How does a binder grip a surface where greasy side chains lie among polar and charged ones, largely along strands? It has to cover the hydrocarbon without leaving buried polar groups short of partners. Here a nanobody faces that problem on an ATP synthase F1 complex delta/epsilon subunit N-terminal domain-containing protein from Termititenax.

Target sequence: MKCTLVSATEQQIETEITGIFVQAVNGELGVLTGHQPLIAKLKDNSAVRLETAAPAPKIYTVGANSFLQFAGGAAVILTQSFALKVQ

Starting nanobody: QVQLVESGGGLVQAGGSLRLSCAASGSIANSLFKGWYRQAPGKQRELVAVIFLGGRLAYADSVEGRSTISSDNAKNTVYLQLSSLKPEDTAVYYCNALGPDPDNPDRRQLYWGQGTQVTVSS

This is the structural model for those sequences.
Amino acid sequence: MKCTLVSATEQQIETEITGIFVQAVNGELGVLTGHQPLIAKLKDNSAVRLETAAPAPKIYTVGANSFLQFAGGAAVILTQSFALKVQ
Amino acid sequence: QVQLVESGGGLVQAGGSLRLSCAASGSIANSLFKGWYRQAPGKQRELVAVIFLGGRLAYADSVEGRSTISSDNAKNTVYLQLSSLKPEDTAVYYCNALGPDPDNPDRRQLYWGQGTQVTVSS
């Protein structure tokens, strides 16, 4: 699946994602390919873990007013800001 | 290419209301999201409200309960109704949409308008 991260100033597209794991305000949740549509508000300054076929996931930190949408087999993360964690 | 044009900004007294419109030059009905951001002087641009694909709505904490986002797909227009306006709502309001790229149908493109000024006087 594809995950697009969008802030007020930038966009990043991550492809071939097998799972998305986020810290929603009401608890942690994971989204795999085939998950039913959802929208979740994310905790401020929280981690978004993007898993691929590779062993090391990509981890982003997202800022304030962050939301995950999963619909139509694709994910969007809207946020004030995002940054890829090195490692 | 889709162009977005905001309108409806202006000067309004505190406690007042204003309706902003964002007209698109093409269909934005199938956008993954479409919405409104704002930028006050000396501050970063911030989310105000968004419509996700499927019609689900989300609002920034600062405007929840005082704003309503809606769309009219037949008119390719997104609206933001602001009420109980405060001087801190003074900003340039921008609409955006993450919609289809007509030159690359497998891709989405982020479109931004040029903005409309809202000024709230005390």
């Amino acid at each position: 699946m594809k995950c697009t991260l969008v802030s007020a100033t930038e966009q990043q597209i991550e492809t071939e994602i097998t799972g998305i794991f986020v810290q929603a305000v009401n608890g942690e949740l994971g989204v795999l390919t085939g998950h039913q549509p959802l929208i979740a508000k994310l905790k401020d300054n929280s981690a978004v873990r993007l898993e691929t076929a590779a062993p090391a996931p990509k981890i982003y930190t997202v800022g304030a007013n962050s939301f995950l949408q999963f619909a139509g087999g694709a994910a969007v993360i809207l946020t004030q800001s995002f940054a890829l964690k090195v490692q | 290419q889709v162009q977005l044009v905001e309108s409806g900004g202006g000067l309004v007294q505190a406690g007042g209301s204003l309706r902003l419109s964002c007209a698109a030059s093409g269909s934005i009905a199938n956008s993954l999201f479409k919405g409104w951001y704002r930028q006050a002087p000396g501050k970063q641009r911030e989310l105000v409200a968004v419509i996700f694909l499927g019609g689900r709505l989300a609002y920034a904490d600062s405007v929840e309960g005082r704003s309503t986002i809606s769309s009219d797909n037949a008119k390719n227009t997104v609206y933001l109704q602001l009420s109980s306006l405060k001087p801190e709502d003074t900003a340039v309001y921008y609409c955006n949409a993450l919609g289809p790229d007509p030159d690359n149908p497998d891709r989405r493109q982020l479109y931004w308008g040029q903005g409309t000024q809202v000024t709230v006087s005390s």

Every structure and outcome here comes from computation, not experiment. Numbering runs sequentially along each chain, rather than by an antibody scheme.

At the start, binder F52 in CDR2 lies against target I39, F67, Q69 and L78, while binder F33 in CDR1 covers target V6, V76 and L78. In the framework, binder D61 forms a salt bridge with target K41. Each variant mutates the parent sequence, meaning the best nanobody so far.

## Positions 58 and 98

What happens with A to I at position 58 and L to S at position 98? Predicted affinity decreases sharply. In the parent sequence, binder A58 rests on target F67, and binder L98 grazes the target around V6 and V76. The variant cannot be placed reliably, so crowding at 58 and lost hydrocarbon at 98 are only possible explanations.

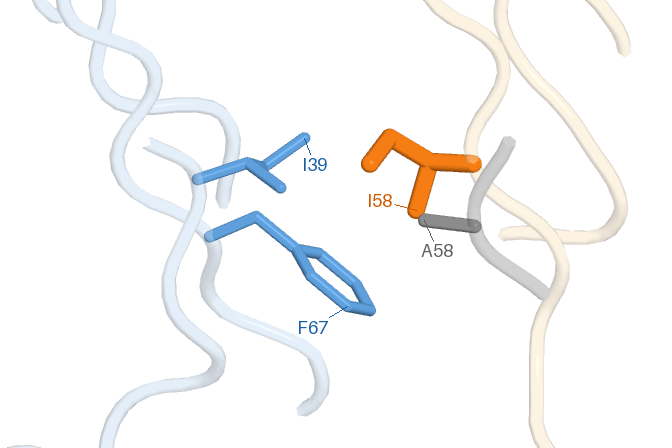
A to I at position 58 near target I39 and F67, with the old side chain gray, the new one orange and target residues blue. These views use one predicted model apiece and draw its polar contacts as dashes; some don't hold up in repeat predictions, and the text doesn't count them.

## Positions 53 and 108

How about L to F at position 53 with R to E at position 108? Predicted affinity is about the same, and the parent sequence stays. Binder E108 gains a salt bridge to target K2 and a backbone hydrogen bond to Q11. Binder F53 gains a backbone hydrogen bond to target Q69, but binder L32 loses its own. New contacts need not mean a net gain.

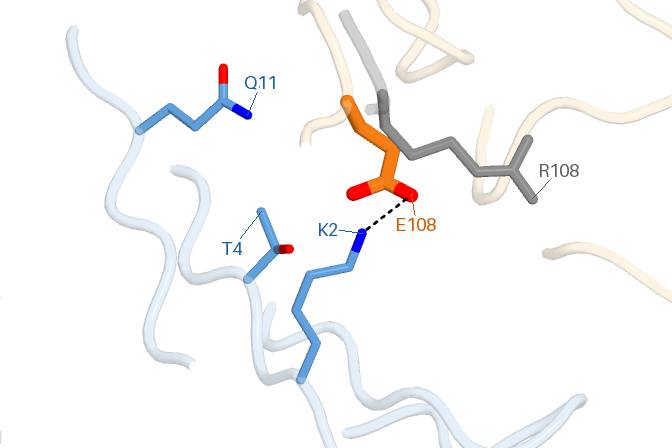
R to E at position 108, with target K2, T4 and Q11.

## Amides at 52 and 56

What follows from F to N at position 52 and R to Q at position 56? This variant is expected to be a weaker binder. Both original side chains lean on target I39, and their replacements have no dependable modelled position. A small amide plausibly covers this greasy patch less well than a ring.

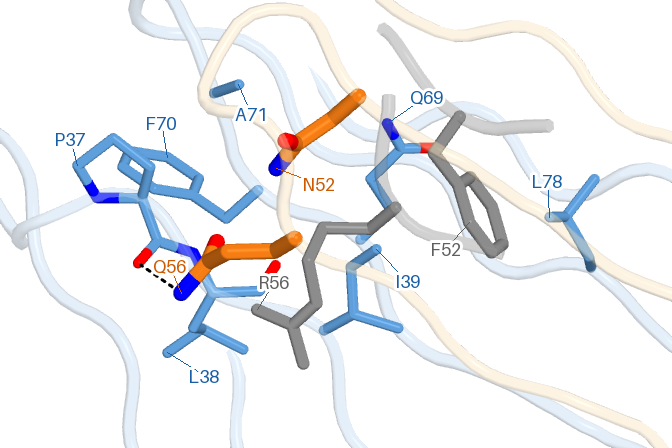
F to N at position 52 and R to Q at position 56, near target I39, Q69 and L78.

## Aliphatics at 52 and 56

And F to I at position 52 with R to L at position 56? Predicted affinity decreases greatly. No trustworthy arrangement emerges to replace the contacts around target I39 and F67. Both newcomers are hydrophobic, which suggests that greasiness alone is insufficient here.

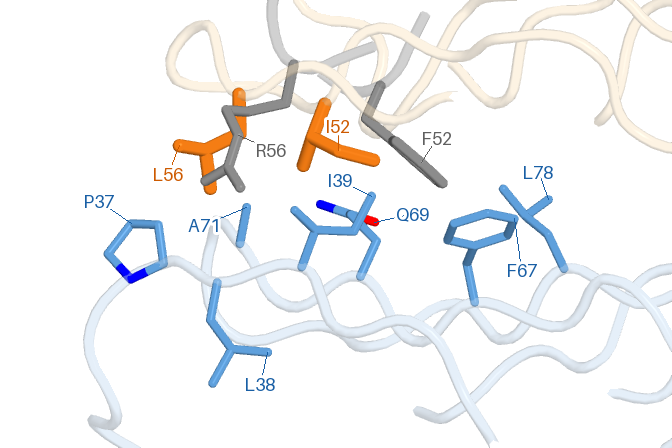
F to I at position 52 and R to L at position 56, near target I39, F67 and Q69.

## Positions 33, 52 and 58

What of F to L at position 33, F to I at position 52 and A to N at position 58? Together they are expected to reduce affinity severely. The binder gives up the rings that share target L78, and its placement becomes uncertain. Lost aromatic coverage is a reasonable inference, though no single mutation can be blamed.

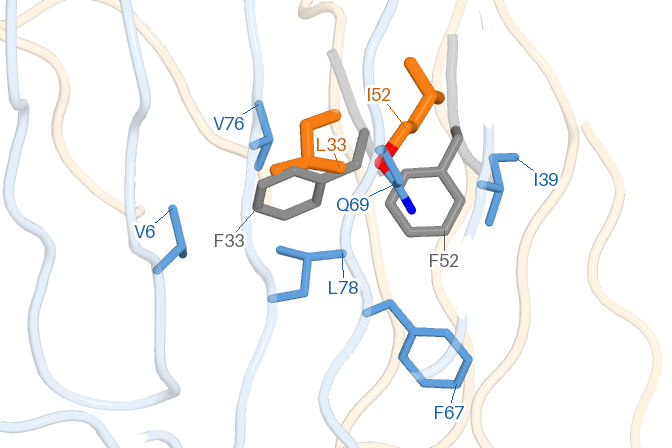
F to I at position 52 and F to L at position 33, near target V6, F67 and L78.

## Position 101

Does D to A at position 101 matter? Predicted affinity hardly moves, and the mutation is not kept. Neither side chain holds a lasting contact with the target, so this CDR3 charge appears dispensable.

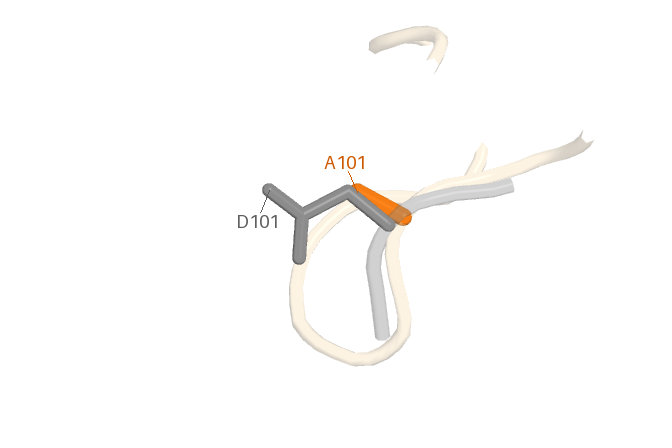
D to A at position 101, with no target residue close enough to draw.

## Positions 32 and 33

How does CDR1 take L to F at position 32 and F to K at position 33? The variant is expected to be a far weaker binder. Both original residues touch target V76, and the new complex is too uncertain to read. Lysine probably suits these hydrophobic surroundings poorly, since burying an unpaired charge is costly.

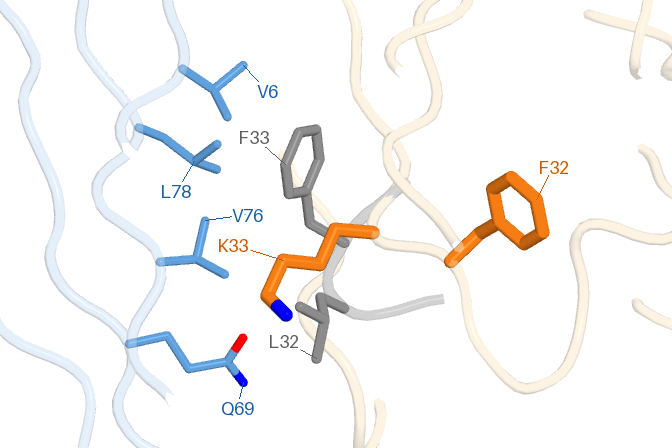
F to K at position 33 and L to F at position 32, with target V6, Q69, V76 and L78.

## Positions 32 and 108

What about L to Y at position 32 with R to K at position 108? Predicted affinity increases, and this becomes the parent sequence. Binder Y32 preserves leucine's backbone hydrogen bond to target Q69 and its contact with V76. Where arginine has no stable partner, binder K108 lies against target T4 and hydrogen bonds to it, although binder L110 slips off target V6. Either mutation could supply the gain.

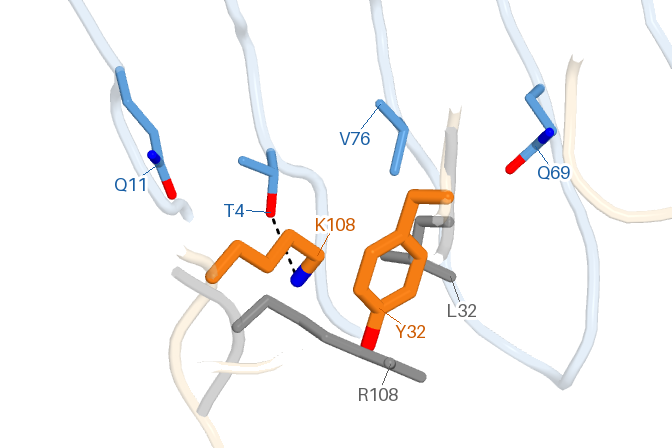
L to Y at position 32 and R to K at position 108, with target T4, Q11, Q69 and V76.

## Positions 29, 58 and 105

Where do A to L at position 29, A to E at position 58 and P to S at position 105 lead? They are expected to enhance affinity, and all are carried forward. Binder residue 29 still has no lasting contact. Binder E58 keeps alanine's contact with target F67, presumably through its methylene groups. Binder S105 adds a backbone hydrogen bond to target K2, and binder R56 now bonds to the backbone of target I39. These polar links may account for the shared benefit.

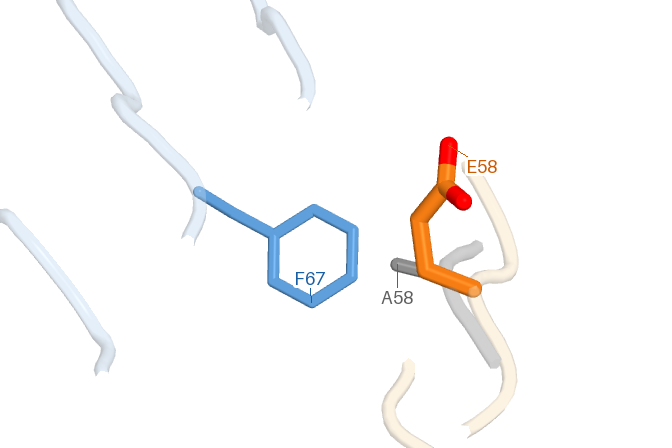
A to E at position 58, beside target F67.

## Positions 52 and 58

What comes of F to N at position 52 with E to R at position 58? A large decrease in predicted affinity follows. Binder F52 and E58 both meet target F67, whereas the variant finds no convincing fit. Losing the ring is again a suspect, but the charge reversal may contribute.

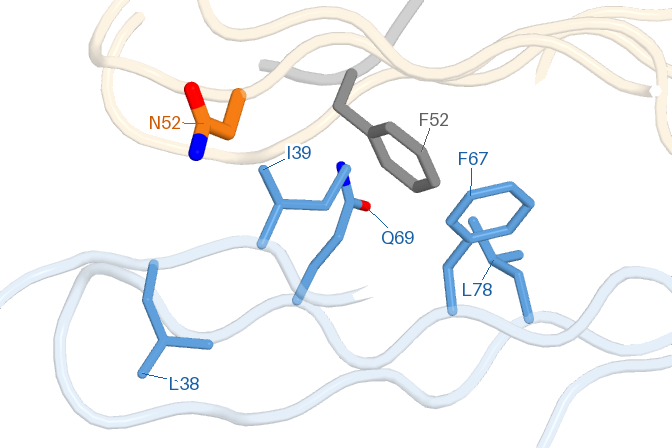
F to N at position 52, near target I39, F67, Q69 and L78.

## Positions 33, 52 and 105

How do F to W at position 33, F to L at position 52 and S to H at position 105 fare? They are expected to reduce affinity greatly. Binder W33 retains target L78 but loses V76, while binder L52 and V50 no longer reach target L78. Binder H105 drops serine's bond to target K2. Contacts gained elsewhere apparently cannot offset the thinner cover over the hydrophobic patch.

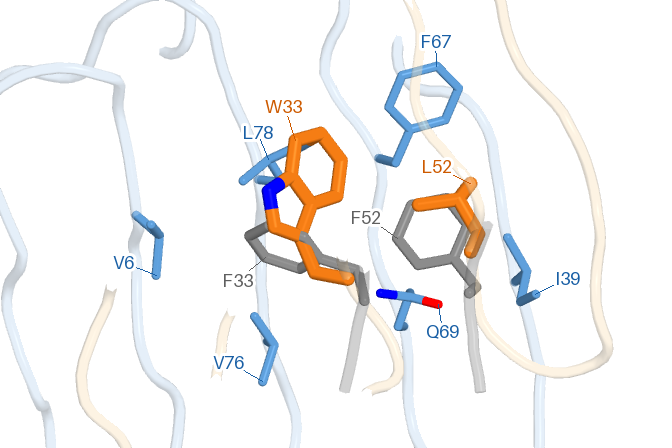
F to L at position 52 and F to W at position 33, near target F67, V76 and L78.

## Position 108

What does K to L at position 108 do alone? Predicted affinity holds about level, and lysine stays. Leucine loses the hydrogen bond to target T4 but still rests against it and keeps a backbone hydrogen bond to target Q11. The lysine's amino group therefore seems to add little.

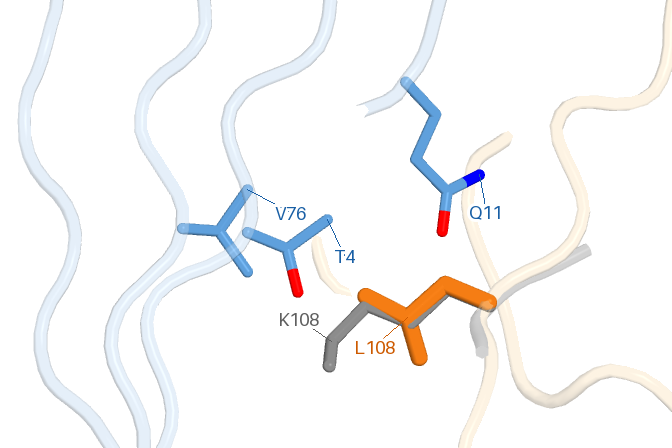
K to L at position 108, with target T4, Q11 and V76.

## Positions 53 and 59

Do L to F at position 53 and Y to E at position 59 shift the balance? Expected affinity is essentially unchanged, so neither is adopted. Binder residue 53 loses the backbone hydrogen bond it now makes to target Q69, and binder residue 59 stops brushing target N65 and F67. These contacts look peripheral.

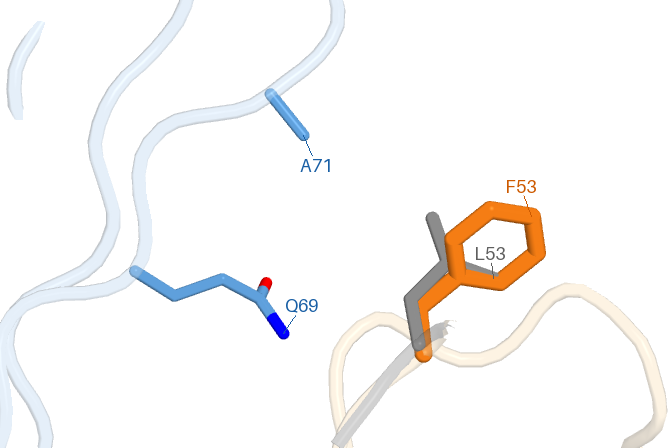
L to F at position 53, with target Q69 and A71.

## Positions 53 and 98

What results from L to A at position 53 and L to A at position 98? Predicted affinity decreases steeply. Binder A53 lacks the bond to target Q69, and binder A98 and Y32 both lose touch with target V76. Since the previous variant tolerates losing that bond, uncovering V76 is the likelier cause.

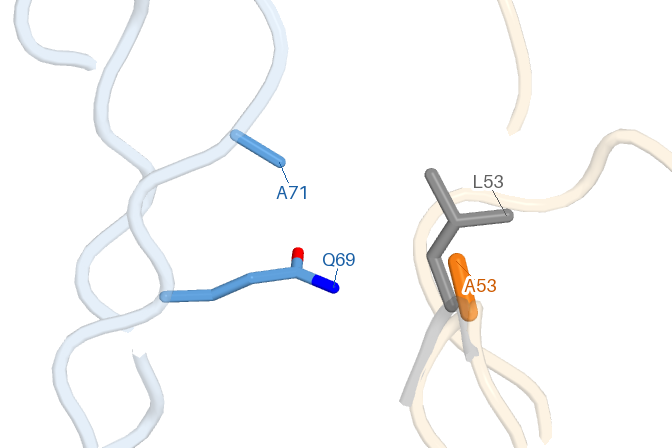
L to A at position 53, with target Q69 and A71.

## Position 110

What is the effect of L to Q at position 110? The variant is expected to be a stronger binder and becomes the parent sequence. Leucine only skims target V6 and S7, whereas glutamine hydrogen bonds to the backbone of S7. This mutation earns the credit alone, probably because its amide satisfies a backbone group in a target loop.

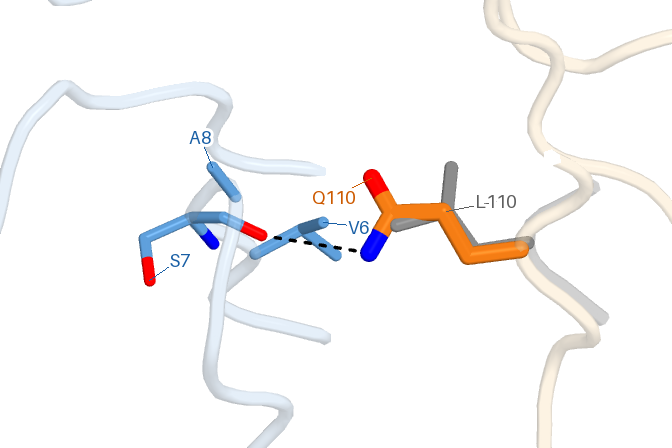
L to Q at position 110, with target V6, S7 and A8.

## Positions 52 and 108

What should we expect from F to R at position 52 and K to I at position 108? Predicted affinity decreases by a wide margin. Binder R52 still touches target I39 and F67 and bonds to the backbone of A40 and L68, but leaves Q69 and L78. Binder Y32 also loses its bond to target Q69. Binder I108 keeps much the same contacts as the tolerated leucine, so suspicion falls on position 52.

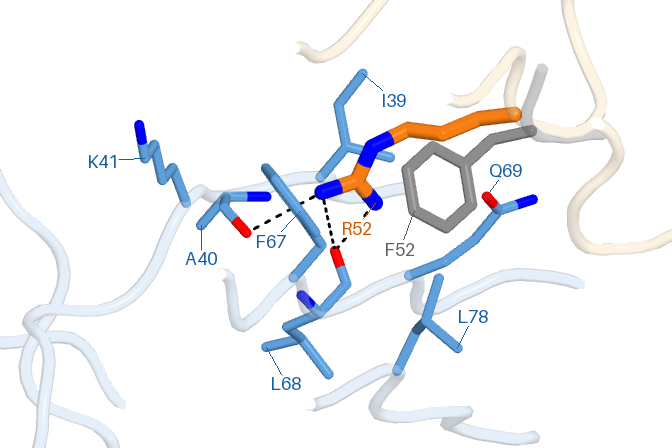
F to R at position 52, near target I39, A40, F67, L68 and L78.

## Positions 99 and 101

And G to M at position 99 with D to A at position 101? Predicted affinity increases, and both are kept. Neither position engages the target steadily before or after, so direct contacts offer no explanation. Elsewhere, binder D106 settles against target K2 and I13, and binder R107 against target Q11, while binder L53 loses its bond to target Q69. Replacing a flexible glycine may reshape CDR3, though that mutation is never tested alone.

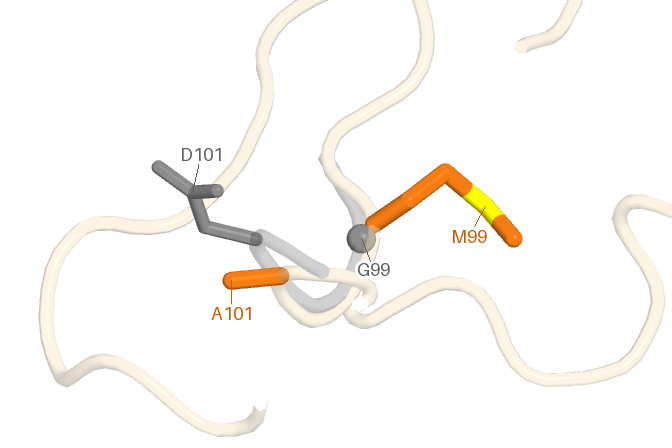
G to M at position 99 and D to A at position 101, with no target residue near enough to draw.

## What the predictions favor

This last variant is the best overall. It is expected to be a far stronger binder than the start, and its interface is modelled with confidence.

Final sequence: QVQLVESGGGLVQAGGSLRLSCAASGSILNSYFKGWYRQAPGKQRELVAVIFLGGRLEYADSVEGRSTISSDNAKNTVYLQLSSLKPEDTAVYYCNALMPAPDNSDRKQQYWGQGTQVTVSS

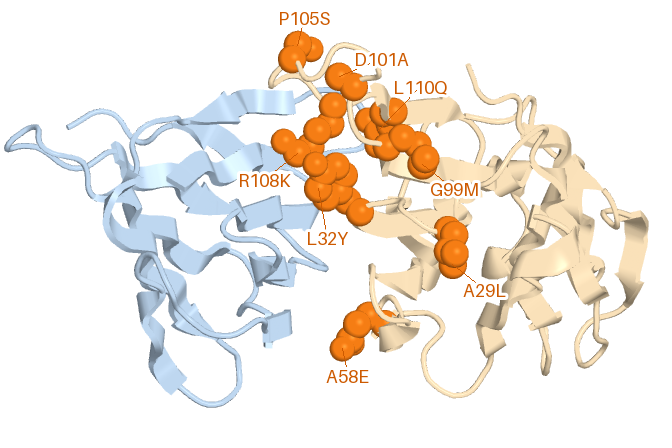
The final complex, with the target pale blue, the binder pale orange and side chains that differ from the start as orange spheres.

So what does this target want? At the center, the predictions favor phenylalanine at binder position 52, over target I39, F67, Q69 and L78, another at 33 beside target L78, and leucine at 98 near target V6 and V76. Every variant replacing one of these has lower predicted affinity, although each carries other mutations too.

Around that center, the favored binder has Y32 against target V76, E58 against target F67 and, best isolated, a glutamine at 110 reaching the backbone of target S7. Binder position 108 accepts lysine or leucine along target T4. Binder D61 and D106 pair with target K41 and K2, while binder Y37, R45 and W112 gather around target A8.

The predictions argue against trading the central rings for aliphatic, polar or charged side chains, or shrinking binder L98. They favor keeping that hydrophobic cover intact and refining the loops around it.